Student: The target is a stage 0 sporulation protein A homolog from Eubacteriales, possibly a single domain of it: MALIIITDDEPMNLRMTEFLLCKNGYDNIIKARSGEECLSFAPEADLILMDVMMPSMDGLQTFHRLRETGLDTPVVFLTSSEDEETLTEIEATGSDMVSKPFSPEELIASVRKALGEE

The starting minibinder is: MARSRSFRRLLARLRREARRGDDKYLLELIDLVEELLRLLKRRMARRGGHDPERRRRIRKFLEQWRRFIRFLIEELEEELEQ

Modelled complex:
């Protein structure tokens, strides 16, 4: 079973994302409330869902730290449509993104793609 | 918020029914919706939600998650029609 980290500083966002993933058969989940927490769990993960806007270390900083350590774990960014400049930076990483507001179907499709299950 | 209290009473009924049927999905859905209600209540601690910053944060949260929240509400509405 794939191990998925979901990273978001807002607990309710983690709860909602976890609920959707579990409903769709992804029940091996670690919830990280910061980029630092995400990095500590990253060596074990098959996929990282990464909120972009977080205090202290944002999602893009976390991504770059992840790659600096030599990990090429797939990342899917969760973004706000209000964040145009940030969207351009995410595209530069080559990672997929899902913009909020998203439907359950949109998130799960991105997860399947990132895990190579399509 | 009289509508939210009435909705909470309906959720309590659904929870009892879900426990009788050992419906774990419905129990998790009810838990999530109740947590959402608690979050909204804390964000509206002042009567009428007169703190502009608090209202702005609630609006932003709801806009970012509106499609998922709609999905949750639709799931619950189906159960309430029984």
């Amino acid at each position: 079973m794939a191990l998925i980290i979901i990273t978001d500083d807002e607990p309710m966002n983690l709860r909602m994302t976890e609920f959707l993933l579990c409903k769709n058969g992804y029940d091996n989940i670690i919830k990280a409330r910061s980029g630092e927490e995400c990095l500590s769990f990253a060596p074990e993960a098959d996929l990282i869902l990464m909120d972009v806007m977080m205090p202290s270390m944002d999602g893009l900083q976390t991504f770059h730290r992840l790659r600096e350590t030599g990990l090429d774990t797939p990342v899917v960014f969760l973004t706000s449509s209000e964040d145009e400049e940030t969207l351009t930076e995410i595209e530069a990483t080559g990672s997929d993104m899902v913009s909020k507001p998203f439907s359950p179907e949109e998130l799960i499709a991105s997860v399947r793609k990132a895990l190579g299950e399509e | 918020m009289a509508r939210s209290r009435s909705f909470r009473r309906l959720l309590a009924r659904l929870r009892r029914e879900a426990r009788r049927g050992d419906d774990k999905y419905l129990l998790e859905l009810i838990d999530l919706v109740e947590e959402l209600l608690r979050l909204l209540k804390r964000r509206m601690a002042r009567r009428g939600g007169h703190d502009p910053e608090r209202r702005r944060r609630i609006r932003k949260f709801l806009e970012q998650w509106r499609r998922f929240i709609r999905f949750l509400i639709e799931e619950l509405e189906e159960e309430l029609e029984q």

Where do they meet?

Tutor: The binder's second and third helices cover a hydrophobic patch formed by the target's Met12, Met16, Phe19 and Leu20, and reach its loop around Pro101 and Phe102. Charged target residues, including Glu10, Arg15 and Lys23, line the rim. Nothing here has been made or tested, so all structures and binding effects are predictions.

Student: Take the binder's leucine 32 to glutamate with glutamate 63 to arginine. Leu32 rests on target Met12, Arg15, Met16 and Phe19, while Glu63 grazes target Pro101. Could the pair weaken predicted binding?

Tutor: Yes, the predicted loss is large. No reliable pose emerges, and either substitution could be responsible.

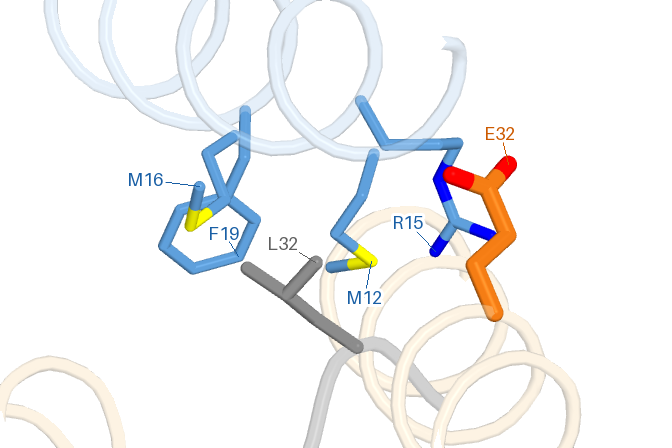
Leucine 32 to glutamate, overlaid on the earlier pose near target Met12, Arg15, Met16 and Phe19, with the old side chain gray, the new one orange and target residues blue. Here and below, any dashes link polar atoms that lie close in one sampled model; the description keeps to bonds found in a majority of the models.

Student: Now pair leucine 32 to glutamate with glutamate 77 to arginine, which has no lasting target contact to lose. Which is predicted to bind more tightly, this variant or the start?

Tutor: The start, by prediction, so it remains our working design. The variant's placement is uncertain. A charge may fit poorly against the hydrophobic patch in this design, but its effect isn't isolated.

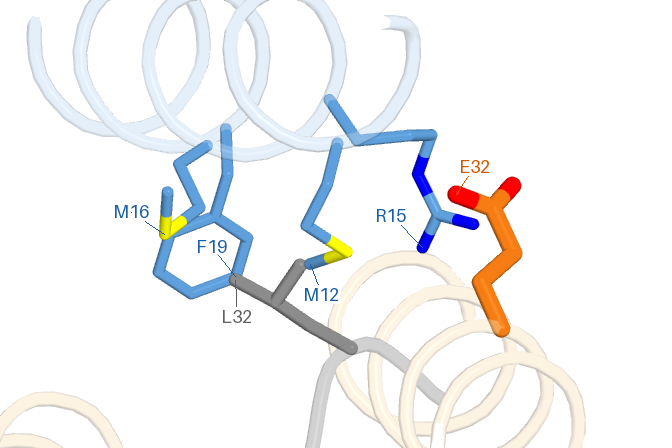
Leucine 32 to glutamate on the earlier pose, beside target Met12, Arg15, Met16 and Phe19.

Student: Imagine glutamate 28 to aspartate and arginine 66 to lysine. The originals lean on target Phe19 and Pro101, respectively. How would the modelled affinity compare?

Tutor: It is predicted to be much lower, with no dependable pose. Both keep their charge, so reach or helix stability may matter.

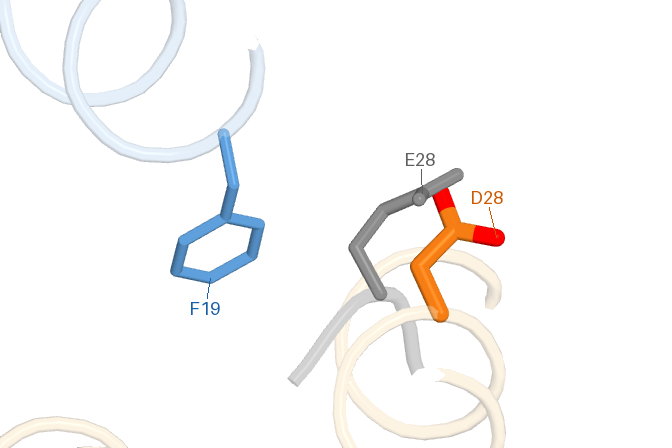
Glutamate 28 to aspartate, with target Phe19.

Student: Is binding expected to be reinforced by glutamine 64 to histidine with arginine 67 to alanine? Gln64 touches target Lys100. Arg67 lies along target Pro101, Phe102 and Ser103 and forms a salt bridge with Glu106.

Tutor: No, it is likely left as is, and we keep the start. His64 hydrogen-bonds to target Asn13, and Ala67 retains only Pro101. The binder's salt bridges to target Glu10 and Arg15 also go, perhaps offset by extra hydrophobic packing from its Trp65 and Phe71.

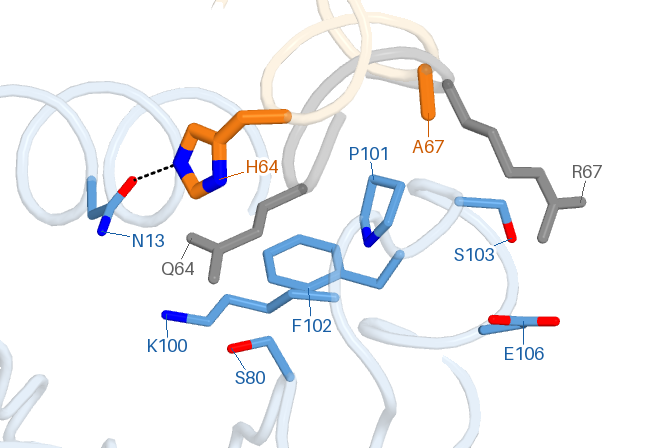
Arginine 67 to alanine and glutamine 64 to histidine, with target Asn13, Lys100, Pro101, Phe102 and Glu106.

Student: Is the target predicted to be held less tightly after leucine 32 to glutamine and glutamine 64 to aspartate, which alter contacts with its hydrophobic patch and Lys100?

Tutor: Yes, far less tightly in the prediction, and without a clear pose. Added polarity at either position may be the cause.

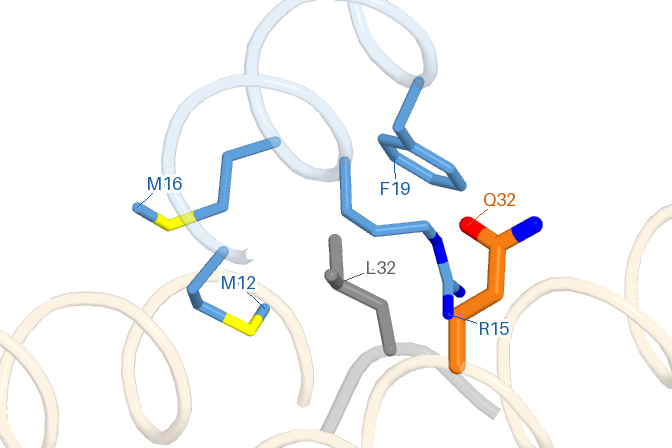
Leucine 32 to glutamine on the earlier pose, near target Met12, Arg15, Met16 and Phe19.

Student: Asp23, in a binder loop, makes no steady contact with the target. Could aspartate 23 to serine weaken the modelled interaction?

Tutor: Yes, it likely weakens it greatly, and no convincing pose remains. Contacts don't explain this, though aspartate may help organize the start of the second helix.

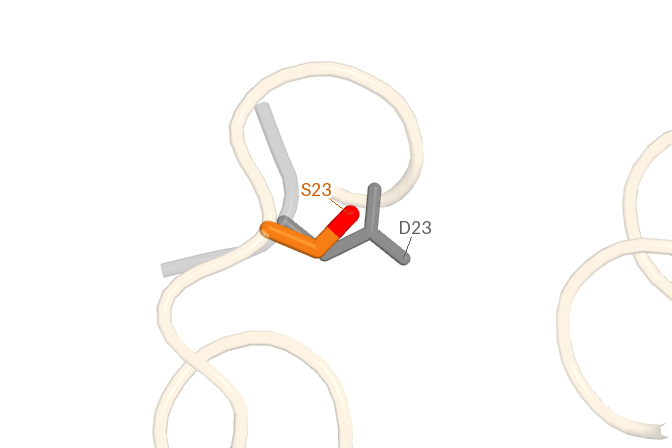
Aspartate 23 to serine on the earlier pose, with no target residue close enough to show.

Student: Compare the working design with glycine 21 to lysine plus phenylalanine 61 to leucine. Gly21, on the first helix, is clear of the target, while Phe61 sits on target Met12 and Met16. Which is expected to bind more tightly?

Tutor: The variant is predicted to, and it becomes the working design. Lys21 stays clear, and Leu61 only brushes target Glu10 and Asn13. The binder's Leu36 gains target Met16, Gln64 gains Pro101, and Lys60 hydrogen-bonds to the Ser80 backbone, though Tyr25 and Leu32 lose some packing. The smaller leucine may let the helices resettle, or lysine may steady the first helix.

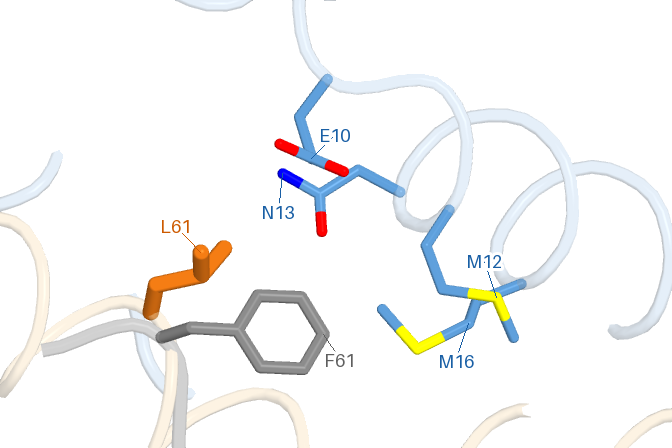
Phenylalanine 61 to leucine, with target Glu10, Met12, Asn13 and Met16.

Student: Gln64 now touches target Pro101 and Phe102 and hydrogen-bonds to the latter's backbone. How would the computed affinity compare with only glutamine 64 to methionine?

Tutor: Predicted affinity is comparable, so glutamine stays. Met64 spreads over target Met16, Lys100, Pro101 and Phe102, plausibly making up for the missing hydrogen bond and for binder Leu36 leaving Met16.

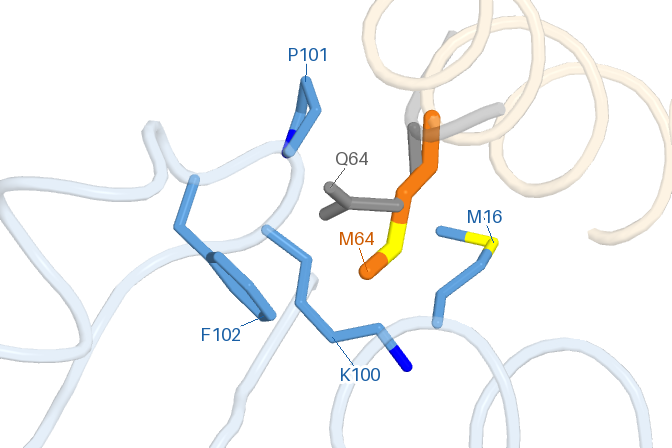
Glutamine 64 to methionine, with target Met16, Lys100, Pro101 and Phe102.

Student: Leu29 lies against target Phe19. Is the interaction predicted to be reinforced by leucine 29 to tryptophan?

Tutor: No, it is likely undermined. Trp29 reaches target Lys23 as well as Phe19, but binder Glu28 loses Phe19. The bulky ring may crowd its neighbors.

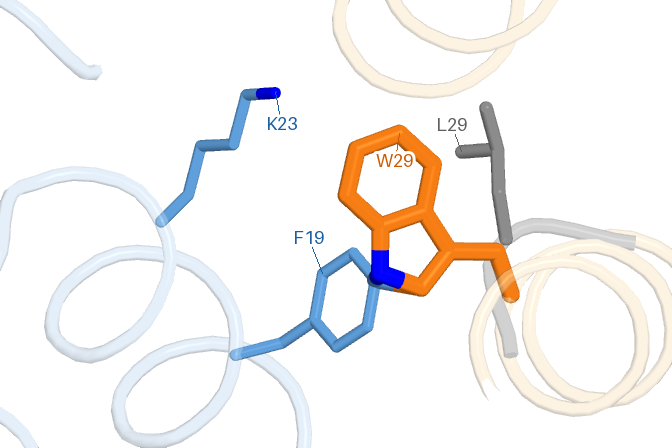
Leucine 29 to tryptophan, with target Phe19 and Lys23.

Student: Will predicted binding be looser after tyrosine 25 to aspartate with arginine 67 to alanine? Tyr25 covers target Phe19, and Arg67 now touches target Pro101 and hydrogen-bonds to its backbone.

Tutor: Yes, it is expected to be much looser, with no trustworthy pose. Ala67 is tolerated in the earlier pairing, so suspicion falls on trading an aromatic ring for a charge beside Phe19, though the background differs.

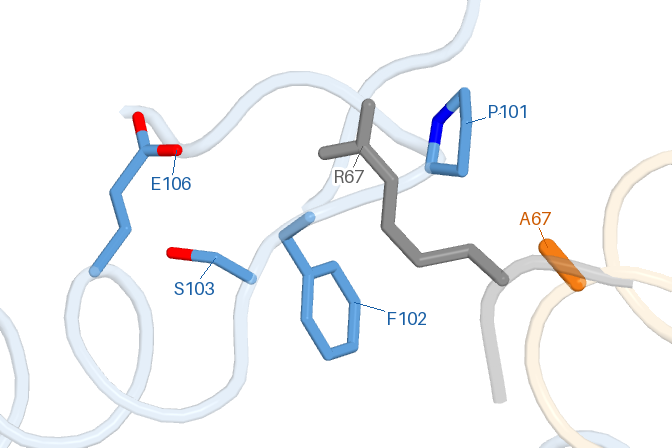
Arginine 67 to alanine, with target Pro101, Phe102, Ser103 and Glu106.

Student: Could leucine 29 to tyrosine with glutamate 35 to alanine weaken predicted binding? Leu29 meets target Phe19, and Glu35 now just skims target Met12 and Arg15.

Tutor: Yes, it likely weakens it sharply, leaving the pose unresolved. Crowding at 29 would fit the tryptophan result, but Ala35 may contribute.

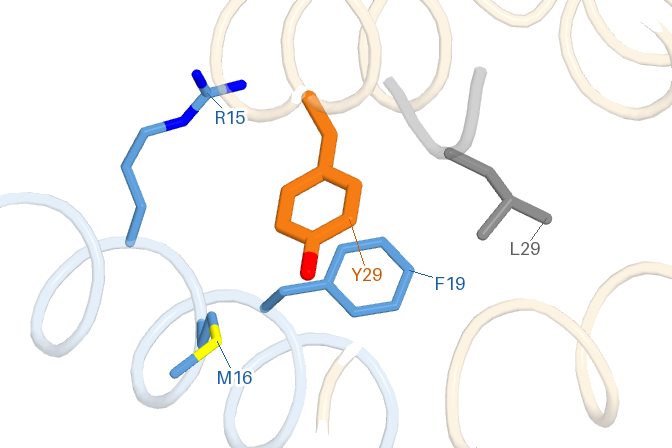
Leucine 29 to tyrosine on the earlier pose, near target Arg15, Met16 and Phe19.

Student: Which is predicted to bind more tightly, the working design or leucine 32 to glutamate with phenylalanine 71 to leucine? Leu32 now contacts target Arg15 and Phe19, and Phe71 contacts target Leu20, Lys23 and Pro104.

Tutor: The prediction favors the working design. The variant shifts, and Glu32 forms a salt bridge with Arg15, but Leu71 only grazes target Phe102 and Pro104. The binder's Leu36 and Leu39 also leave the target's methionines. Lost hydrophobic coverage may outweigh the new contacts.

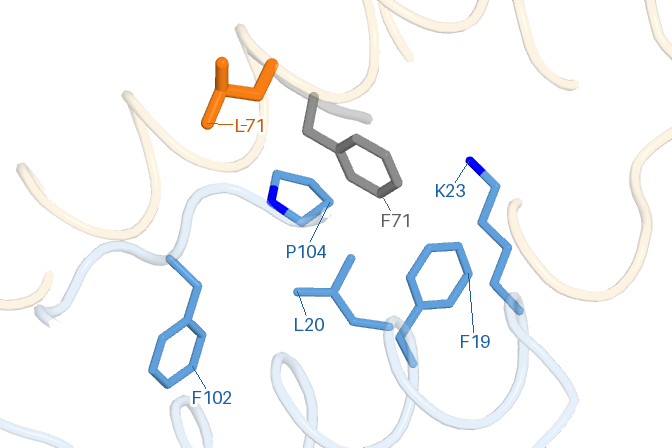
Phenylalanine 71 to leucine, with target Phe19, Leu20, Lys23, Phe102 and Pro104.

Student: Imagine changing that same leucine 32 to tyrosine, alone. How would the modelled affinity compare?

Tutor: Predicted affinity is lower. The binder adopts a different pose, with Tyr32 on target Met12 and Met16, which suggests the ring doesn't fit the previous arrangement.

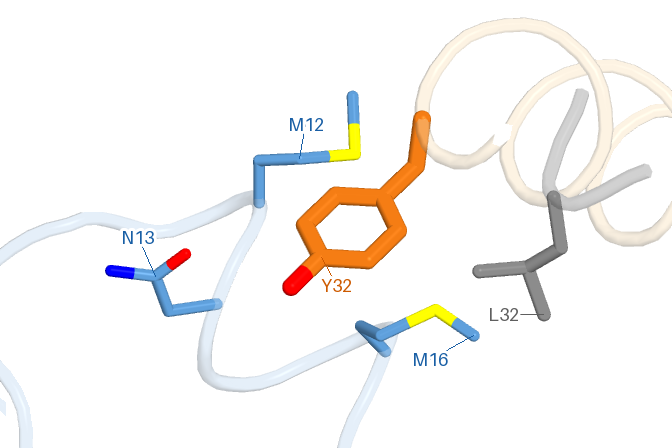
Leucine 32 to tyrosine, with the old binder overlaid on the new pose, near target Met12, Asn13 and Met16.

Student: Leu40, on the second helix, has no stable target contact. Is binding expected to be reinforced by leucine 40 to phenylalanine?

Tutor: Yes, the predicted gain is large, and this becomes the working design. Phe40 also stays off the target, so contacts offer no explanation. It may pack the binder's own helices better.

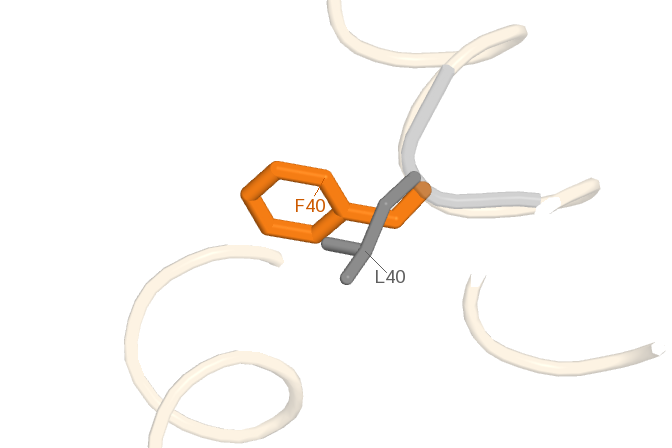
Leucine 40 to phenylalanine, with no target residue near enough to show.

Student: Is the target expected to be bound less tightly after glutamate 63 to arginine alone? Glu63 only skims target Pro101.

Tutor: Yes, much less tightly by prediction. Arg63 skims it too, and binder Arg67 even gains target Phe102 and Ser103. The contacts don't account for the drop, but extra positive charge on an arginine-rich helix may be unfavorable.

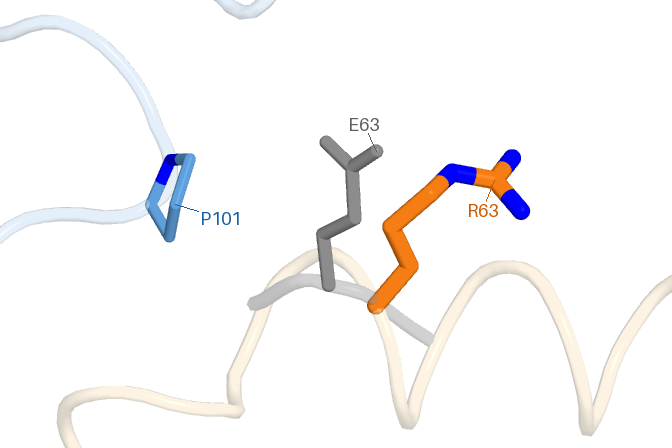
Glutamate 63 to arginine, with target Pro101.

Student: Could leucine 39 to glycine with glutamate 75 to serine weaken the modelled interaction? Leu39 rests on target Met12, and Glu75 forms a salt bridge with target Lys23.

Tutor: Yes, a large loss is predicted. Neither replacement reaches the target, although binder Glu35 gains a salt bridge with target Arg15. Both lost contacts could matter, and glycine may loosen the helix.

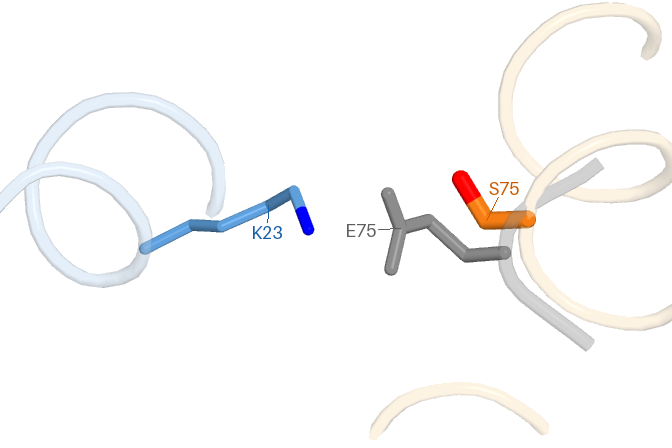
Glutamate 75 to serine, with target Lys23.

Student: Compare leucine 29 to isoleucine plus glutamate 63 to arginine with the working design, where the originals lightly touch target Phe19 and Pro101. Which is expected to bind more tightly?

Tutor: The working design, by a wide predicted margin. Ile29 settles against Phe19, while Arg63 remains marginal. Since Arg63 alone causes a large drop, isoleucine need not be at fault.

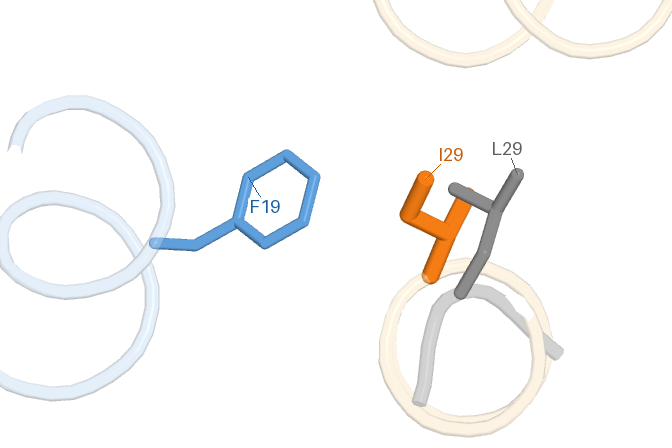
Leucine 29 to isoleucine, with target Phe19.

Student: Imagine glutamate 28 to aspartate with leucine 32 to glutamate. Both originals touch target Phe19, and Leu32 also meets Arg15 and Met16. How would the computed affinity compare?

Tutor: It is predicted to be roughly unchanged, so the working design stays. Asp28 loses contact, and Glu32 forms a salt bridge with Arg15. The binder's Leu36 and Leu39 leave the target's methionines, but its Phe7 and Val33 step in. That repacking may be why glutamate is tolerated here.

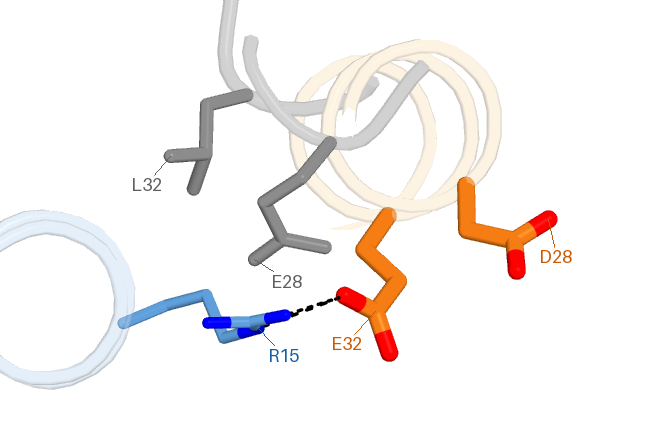
Leucine 32 to glutamate and glutamate 28 to aspartate, with the old binder overlaid on the new pose, near target Arg15.

Student: Is binding predicted to be reinforced by glutamine 64 to phenylalanine with tryptophan 65 to tyrosine? Gln64 holds target Pro101 and Phe102, including the backbone hydrogen bond. Trp65 touches target Glu10 and Met12 and hydrogen-bonds to Asn13.

Tutor: No, it is likely undermined severely. Phe64 lies across target Asn13, Met16 and the loop, and Tyr65 meets Met12 and Met16, but both hydrogen bonds vanish. Met64 manages without its bond, so losing tryptophan or crowding by phenylalanine seems likelier to matter.

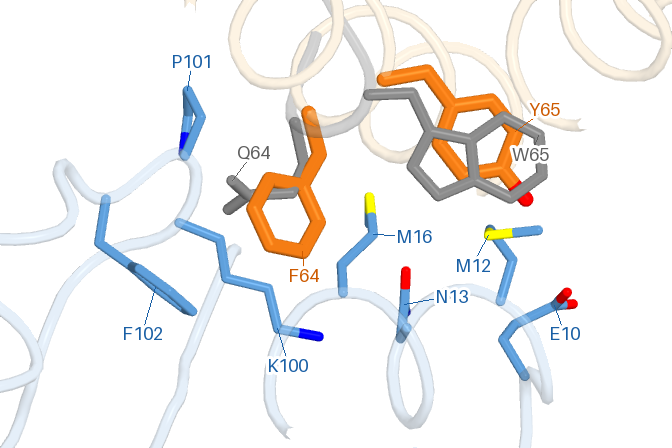
Glutamine 64 to phenylalanine and tryptophan 65 to tyrosine, with target Glu10, Met12, Asn13, Met16, Lys100, Pro101 and Phe102.

Student: Which design is best overall?

Tutor: The one carrying glycine 21 to lysine, leucine 40 to phenylalanine and phenylalanine 61 to leucine. It has a confidently modelled interface and far stronger predicted binding than the start: MARSRSFRRLLARLRREARRKDDKYLLELIDLVEELLRLFKRRMARRGGHDPERRRRIRKLLEQWRRFIRFLIEELEEELEQ

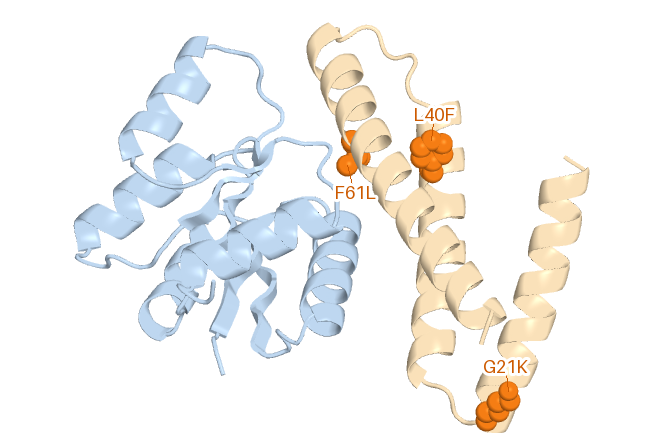
The final complex, with the target pale blue, the binder pale orange and the side chains that differ from the start as orange spheres.

Student: What does this target want from a binder?

Tutor: The predictions favor hydrophobic cover for its Met12, Met16, Phe19 and Leu20, supplied by the binder's Tyr25, Leu32, Leu36, Leu39, Phe68, Phe71 and Leu72. Around that, binder Trp65 hydrogen-bonds to target Asn13, and binder Lys60 and Gln64 bond to the target's backbone, although methionine also serves at 64. At the rim, binder Arg43, Arg57 and Glu75 pair with target Glu10, Asp9 and Lys23, respectively.

Binder positions with little or no contact matter too: the predictions favor Phe40, Asp23, Glu63 and the Lys21 and Leu61 combination. They argue against large rings at 29 or 32 and arginine at 63. Glutamate at 32 breaks even only in one repacked variant, and shrinking Tyr25, Leu39, Trp65 or Phe71 looks risky, though each is seen only alongside another substitution.